# Mutating a minibinder against Fas apoptotic inhibitory molecule 1

Target, Fas apoptotic inhibitory molecule 1: MTDLVAVWEIALSDGVHKVEFEHGTTSGKRVVYVDGKEIIRKDWMFKLVGKETFTVGETQAKATINIDAVSGFAYEYTLEINGKSLKKYMENRSRITNTWVLNLDGVDSRIVLEKDTMDVWYNGKRMETAGEFVDDGTETHFSVGDHDCCIKAVSSGKRREGIIHLLIVDEKEIPAMGE

Starting binder: MSAEEIARRVEEASDQFVRDVPGVDPRFERARRRVVRRLKAAVANGEATLDTVRDDVEILILQLNFFPQSVRKEKVRAMRELQRLLDQFEDDNQ

Folding the sequences together gives this model.
């Protein structure tokens, strides 16, 4: 509690994760929690600075906490995800994923597409999908309960938009979350 | 770059991917060939525009992206080449 020096929130395809870090400035203690679960504990370290690397979430994102000295008694704590600063990682992620929010049979639902792998996530669970090649692009089919879902990847027909992804649920197009 | 030239180079790039990846999914082959034929026909008929060329090239890029990570090097190479050709065509014809 008194040794808690950093808290980060990381949005991944399977949801938002909380990383908490404890550091003992004289003992070199390091404790890492992910979503409240302790994953690393070192009660004493000869070195007071360094790195701790671990995975986060179902996506197995590689996280690294850097401990750097600012002065003789002060430290700086930074988080990297997959080799990038958290800020740069989050900016890049917003370009390579699409998110749809909808209500299915009274259940608040979040569907996420990872555009580089075509992996689809429903409320944090990776879905099994079937892909089709079509004349105007591709289709990615999956089911949510009794609902037939399809993500169509197509050229937008507009110069500035380029490639777009459309979510169709039960033959109805679902607007994307936000701009 | 002319419409005729980009159609030729796009076909060559997609053909090279098929040569580089043994046992390509026949569904991809059919879809790819249809797109390439459509692009070439539009060029031959004088109907190709910046928008139609962009659409067809982007469709090929989308189709390549469906390939698994086991052929990542080959698909990324093809996708990057197609994007480069499209960028050059658009720069030359704006």
């Amino acid at each position: 509690m008194t040794d808690l020096v950093a808290v980060w929130e990381i949005a991944l395809s399977d949801g938002v994760h909380k990383v908490e870090f404890e550091h003992g400035t004289t003992s070199g203690k390091r404790v890492v929690y992910v979503d409240g679960k302790e994953i690393i504990r070192k009660d004493w370290m000869f070195k007071l600075v360094g790195k701790e690397t671990f995975t986060v979430g179902e996506t197995q994102a590689k996280a690294t906490i850097n401990i750097d000295a600012v002065s003789g008694f002060a430290y700086e704590y930074t988080l990297e995800i997959n080799g990038k600063s958290l800020k740069k990682y989050m900016e890049n992620r917003s370009r390579i994923t699409n998110t749809w929010v909808l209500n299915l049979d009274g259940v608040d639902s979040r569907i996420v597409l990872e555009k580089d792998t075509m992996d689809v996530w429903y409320n944090g669970k990776r879905m099994e999908t079937a892909g089709e090649f079509v004349d105007d692009g591709t289709e990615t089919h999956f089911s949510v309960g009794d609902h037939d879902c399809c993500i169509k990847a197509v050229s937008s027909g507009k110069r500035r938009e380029g490639i777009i992804h459309l979510l169709i649920v039960d033959e109805k197009e679902i607007p994307a979350m936000g701009e | 770059m002319s419409a005729e030239e980009i159609a030729r180079r796009v076909e060559e790039a997609s053909d090279q991917f098929v040569r580089d990846v043994p046992g390509v999914d026949p569904r991809f082959e059919r879809a790819r060939r249809r797109v390439v034929r459509r692009l070439k026909a539009a060029v031959a008929n004088g109907e190709a525009t910046l928008d139609t060329v962009r659409d067809d090239v982007e469709i090929l890029i989308l189709q390549l992206n469906f390939f698994p990570q086991s052929v990542r090097k080959e698909k990324v190479r093809a996708m990057r080449e197609l994007q480069r050709l499209l960028d050059q065509f658009e720069d030359d014809n704006q």

All structures were computer models, and all effects on binding were predicted from them rather than measured.

## 1. F28Y+Q63L

When F28Y+Q63L was modeled, the complex was greatly destabilized relative to the template, meaning the best design so far, here the starting binder. F28 on binder helix 2 and Q63 on helix 3 had both rested against target F133, and Q63 had hydrogen-bonded to the backbone of target V134. Leucine cannot make that bond, and tyrosine adds a hydroxyl to a nonpolar contact. The variant could not be placed reliably, and either mutation may have been responsible.

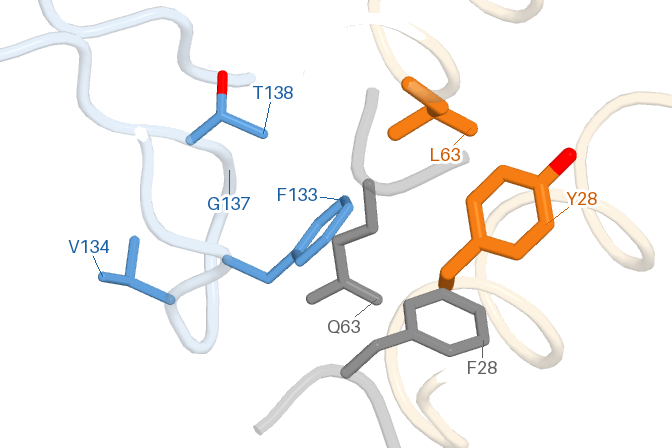
F28Y+Q63L near target F133 and V134, with old side chains in gray, new ones in orange and target residues in blue. In every panel, a dashed line is a polar contact in that particular model; the text counts only contacts that most of the models share.

## 2. V35Y+F66H

When V35Y+F66H was introduced into the template, predicted binding was severely weakened. V35 on binder helix 2 had only grazed target D135, whereas F66 on helix 3 had covered target M118, G131, E132, F133 and T138. No dependable arrangement emerged afterward. A polar histidine may have suited that patch poorly, although the added bulk at position 35 could also have interfered.

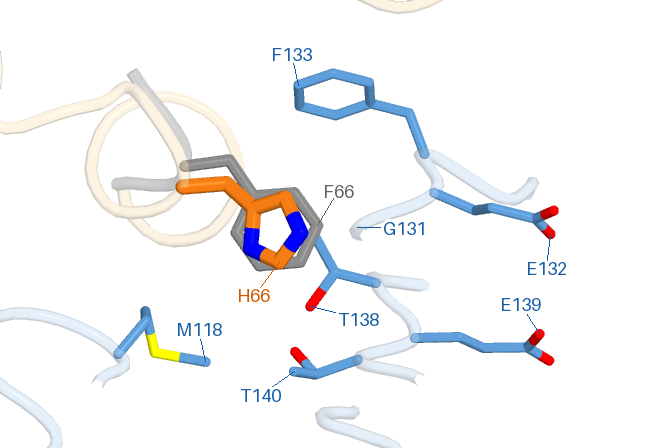
F66H beside target M118, G131, E132, F133 and T138.

## 3. F66Y

With the template as the baseline, F66Y lowered predicted affinity. The mutation added only a hydroxyl to the binder ring lying against target M118, F133 and their neighbors, yet the binder's placement became uncertain. Presumably the hydroxyl lacked either room or a hydrogen-bond partner to compensate for shedding its water.

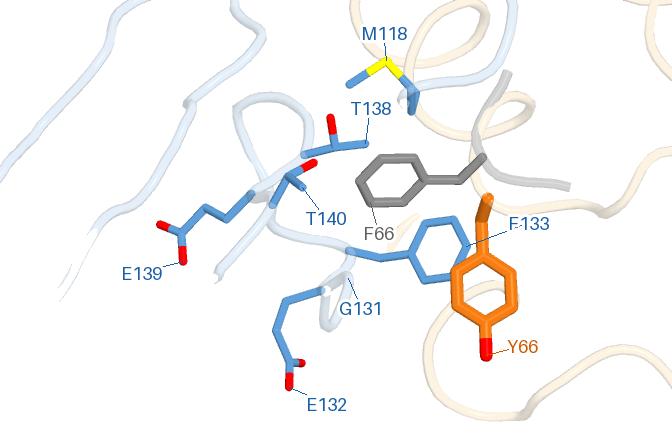
F66Y laid onto the template's pose, with target M118, G131, F133 and T138.

## 4. L62I

Swapping in L62I gave a much stronger predicted binder. On binder helix 3, the leucine had contacted target A153, V154 and I163, all nonpolar strand residues. Isoleucine kept these and also reached target G137 and T138. The two side chains are isomers, so the gain probably came from shape, with a branch nearer the backbone fitting this surface more closely. This variant became the template.

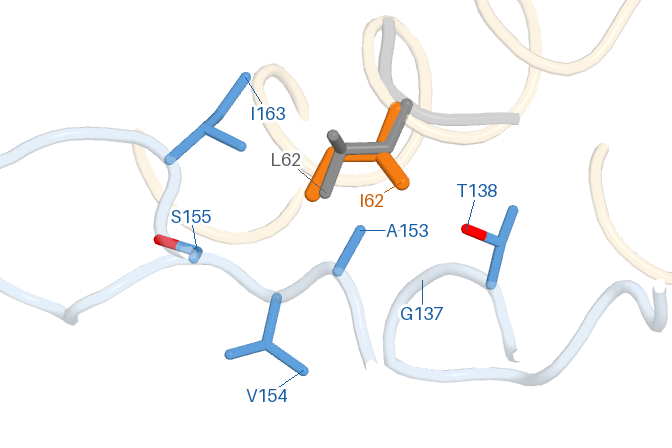
L62I among target G137, T138, A153, V154 and I163.

## 5. D25M+E90D

For D25M+E90D, the model returned essentially unaltered binding. In a binder loop, M25 settled against target F133, which the aspartate had only brushed, but binder F67 lost its contact with that ring. On helix 4, D90 preserved the glutamate's packing and salt bridge with target R159. One nonpolar contact seemed to have been traded for another, and neither mutation was kept.

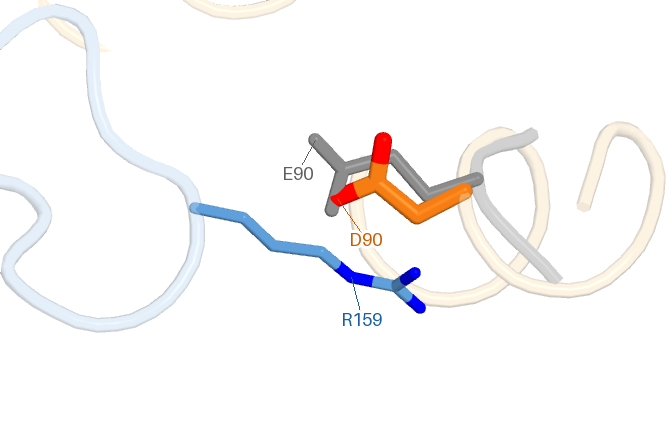
E90D next to target R159.

## 6. F66V

When F66V was modeled, the stability of the complex was about the same. Valine still met target G131, E132 and F133 but no longer reached M118 or T138, and the binder sat differently. Set beside the tyrosine result on the earlier template, this suggested that nonpolar character mattered more here than a ring, though the altered pose complicated the comparison. The template retained F66.

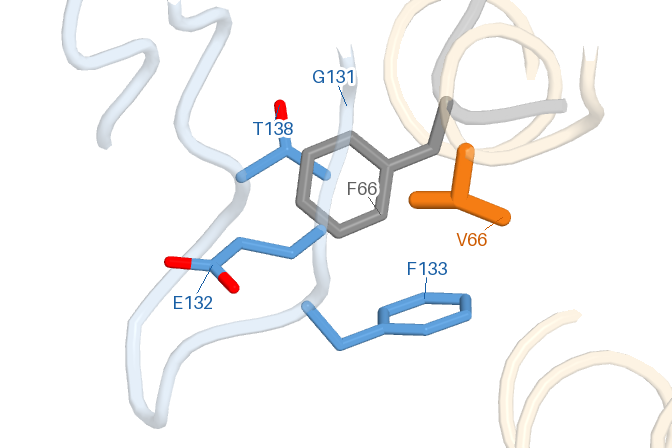
F66V with the old binder laid onto the new pose, near target G131, E132, F133 and T138.

## 7. D91E

Introducing D91E into the template left predicted binding essentially unchanged. D91 on binder helix 4 had formed a salt bridge with target R159, while the longer glutamate found no lasting partner. Binder R54 also came close to the like charge of R159. The bridge may have been worth little, as is common for ion pairs involving flexible loops. The mutation was not retained.

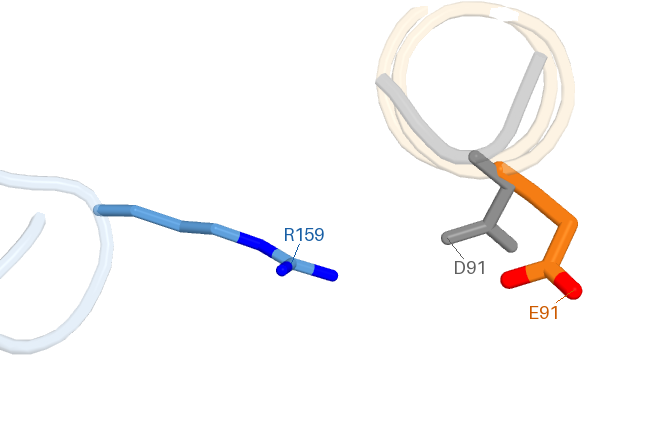
D91E beside target R159.

## 8. I59E

Relative to the template, I59E sharply lowered predicted affinity. I59 on binder helix 3 had lain against target D136, in a loop that also carries D135. The variant had no well-defined binding mode, but a likely cause was repulsion between the new carboxylate and these aspartates.

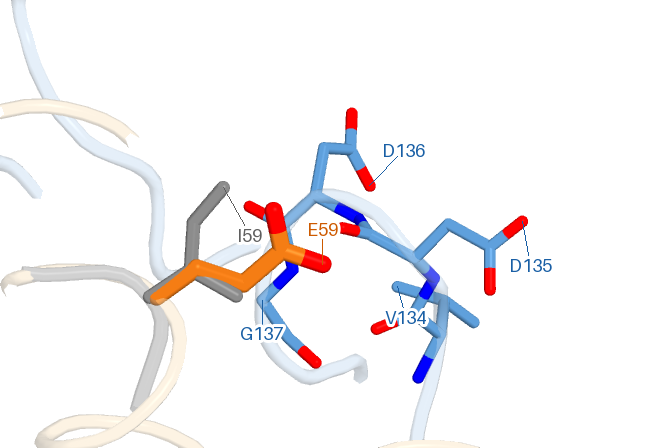
I59E laid onto the template's pose, alongside target V134, D135, D136 and G137.

## 9. F28I

With F28I swapped in, the design ended up a far weaker binder in the prediction. The ring of binder F28 had leaned on target F133, and without it the complex could not be modeled with confidence. Isoleucine is also hydrophobic, so greasiness alone appeared insufficient. The position probably needed the reach or flat face of phenylalanine.

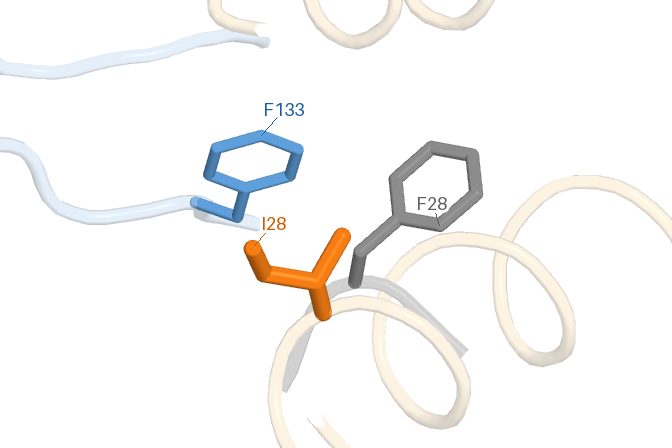
F28I next to target F133.

## 10. I59T+I62T

The model's answer for I59T+I62T was binding much like the template's. T59 stayed against target D136, while T62 held target A153 and I163 but let go of G137, T138 and V154. Binder D55 and I61 lost their packing against target S155 and I163, respectively, and binder D91 gained a salt bridge with target R160. Gains may have offset the thinner packing, but the separate effects were unresolved. The template stayed as it was.

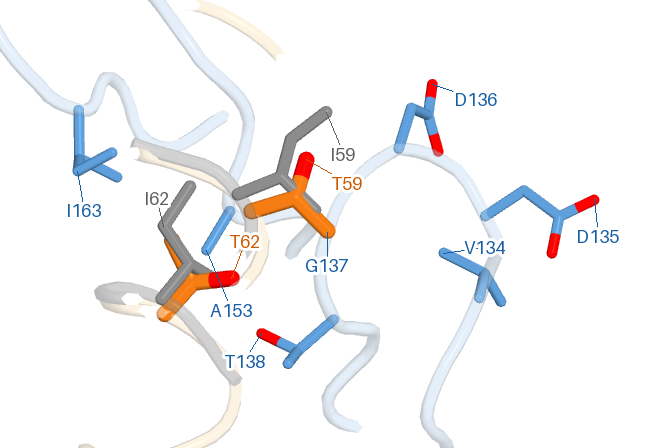
I59T+I62T with target D136, G137, T138, A153 and I163.

## 11. R54K+I62R

When R54K+I62R was modeled, the complex was strongly destabilized. On binder helix 3, R54 had run alongside target K158 and R159, and I62 had occupied the patch around target A153, V154 and I163. The variant found no convincing fit. A long, charged arginine on that nonpolar surface was the likelier cause, since lysine preserved the charge at position 54, but neither mutation was tested alone.

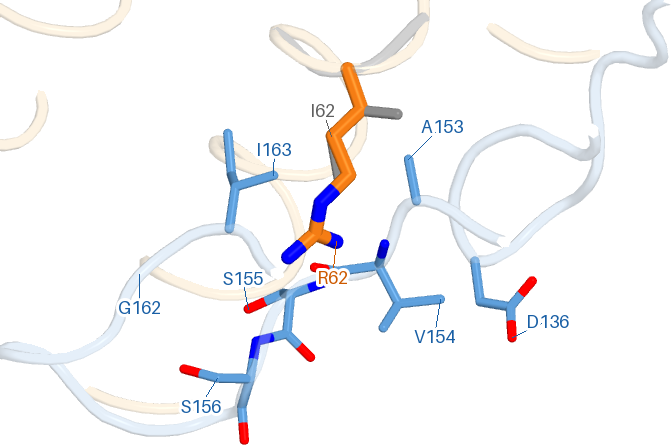
I62R laid onto the template's pose, near target A153, V154, S155 and I163.

## 12. F28L+R54L

Once F28L+R54L was introduced, computed binding was much weaker. The pair removed the binder ring that had met target F133 and shortened the side chain that had extended to target K158 and R159. Where the binder then sat was unclear. The result agreed with F28I in suggesting that an aliphatic residue replaced F28 poorly, although losing R54 may have contributed.

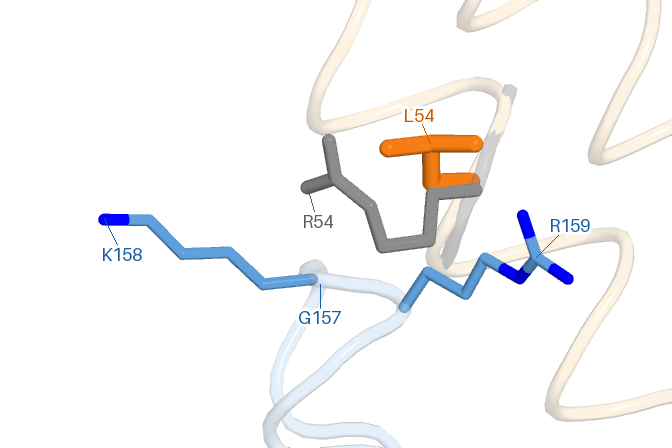
R54L beside target G157, K158 and R159.

## 13. F28T+F66K

Against the template baseline, F28T+F66K steeply reduced expected affinity. Both binder phenylalanines had contacted target F133, and F66 had also covered target M118. With a small polar residue at one site and a charged one at the other, no trustworthy pose remained. Stripping so much nonpolar surface from around F133 was a plausible explanation.

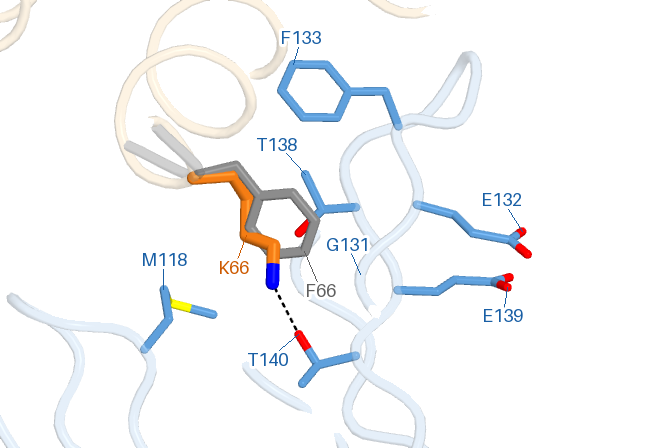
F66K among target M118, G131, E132, F133 and T138.

## 14. N65D

Swapping in N65D produced a weaker predicted binder. N65 on binder helix 3 had hydrogen-bonded to the backbone of target K115, whereas aspartate made no persistent contact, perhaps because it lacks the amide's hydrogen-bond donor. Packing also loosened along the helix, between binder D55 and target S155, and between binder E58 and I61 and target I163. A new hydrogen bond from binder Q94 to target R159 evidently did not compensate.

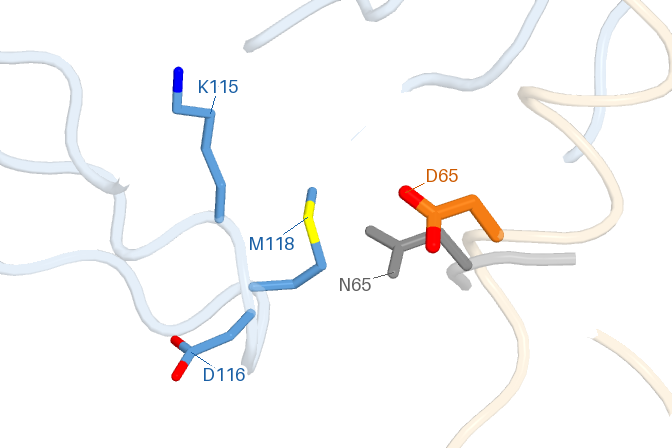
N65D near target K115, D116 and M118.

## 15. I59T+F67L

For I59T+F67L, the model reported improved binding. T59 maintained the contact with target D136, while L67, in the binder loop after helix 3, only skimmed target F133, where phenylalanine had made fuller contact. Binder R27 now lay against F133, and binder R34, D55 and F66 lost packing with target D135, S155 and E132, respectively.

A small, neutral, polar threonine may have suited the acidic loop, or leucine may have let its neighbors settle around F133. The contacts did not clearly explain the gain, and neither mutation was isolated. Both joined L62I in the new template.

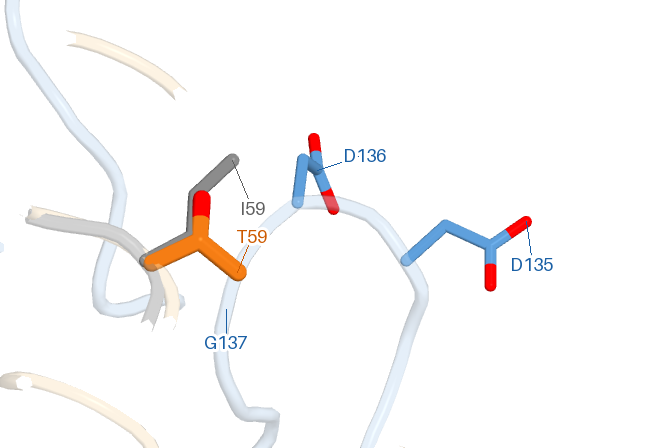
I59T alongside target D135, D136 and G137.

## 16. F28Y+L67M

When F28Y+L67M was modeled on the new template, the complex was destabilized. Binder Y28 still rested on target F133, and M67 touched it as lightly as leucine had, so the contacts offered no explanation. Both variants containing F28Y had now lost ground, which hinted that the hydroxyl was unwelcome, though each carried a second mutation.

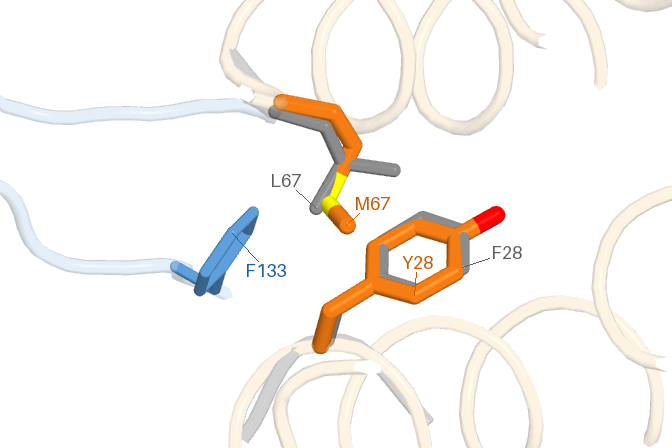
F28Y+L67M around target F133.

## 17. N65L+D91S

Putting N65L+D91S into the template greatly weakened predicted binding. Leucine gave up the hydrogen bond from binder N65 to the backbone of target K115 and made only glancing contact with K115 and D116. Serine lost the salt bridge from binder D91 to target R159. Because D91E had shed that bridge at no evident cost and N65D alone had hurt, position 65 was the stronger suspect. However, serine also removed a negative charge that glutamate had preserved.

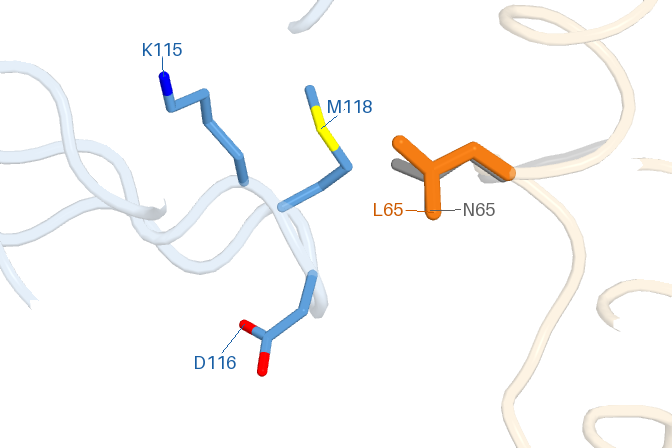
N65L beside target K115, D116 and M118.

## 18. R54Q+L67Y

Compared with the template, R54Q+L67Y lowered computed affinity by a wide margin. Binder R54 had hydrogen-bonded to the backbone of target G157 and lain along K158 and R159, while binder L67 had sat at the fringe of target F133. The variant's position on the target was unresolved. Glutamine may have been too short to reach the loop, or tyrosine may have disturbed the residues around F133.

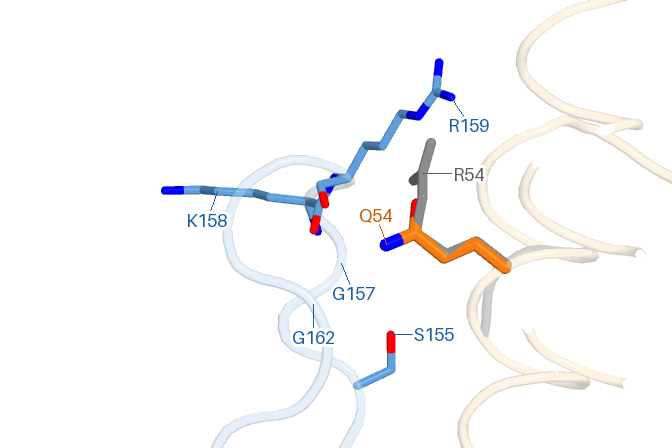
R54Q laid onto the template's pose, with target G157, K158 and R159.

## The best design and what the predictions favored

The best design was variant 15, carrying I59T+I62 in helix 3 and L67 in the following loop, or I59T+L62I+F67L relative to the start. It was predicted to bind far better than the starting binder, with a confidently modeled interface.

Final binder: MSAEEIARRVEEASDQFVRDVPGVDPRFERARRRVVRRLKAAVANGEATLDTVRDDVETLIIQLNFLPQSVRKEKVRAMRELQRLLDQFEDDNQ

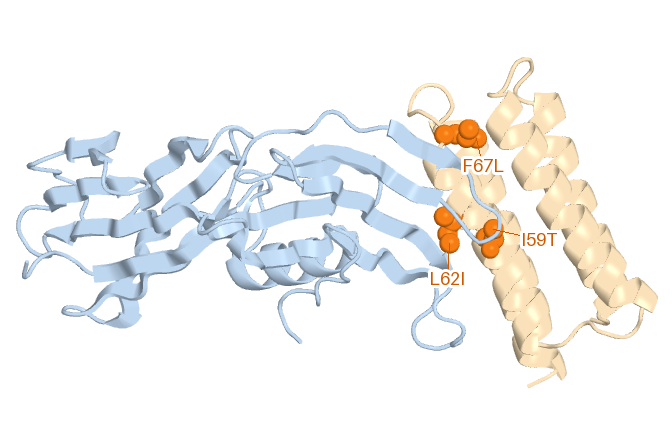
The whole final complex, with the target in pale blue, the binder in pale orange and side chains that differ from the start as orange spheres.

The predictions favored well-fitted nonpolar contact with two neighboring target patches. Target F133 was surrounded by binder R27, F28, A31, Q63 and F66. Every variant that replaced F28 fared worse, while position 66 accepted phenylalanine or, in a different pose, valine, and position 67 needed no ring. On target A153, V154 and I163, isoleucine at binder position 62 gave the only large gain, and threonine there was tolerated alongside T59.

Around these patches, the favored design made hydrogen bonds to the target backbone through binder R27, R38, R54, Q63 and N65, with the clearest evidence supporting the amide at 65. Binder position 59 suited an uncharged residue, threonine or isoleucine. Binder D55 and E58 bonded to target S155, and binder R34 paired with target D135, but these were never varied. The binder's acidic residues at 90 and 91, near target R159, tolerated changes in length.

The predictions argued against a negative charge at binder position 59 or 65, an aliphatic residue at 28 and a hydroxyl on the ring at 66. Less directly, paired mutations counseled against arginine at 62, histidine or lysine at 66, and giving up R54 or Q63.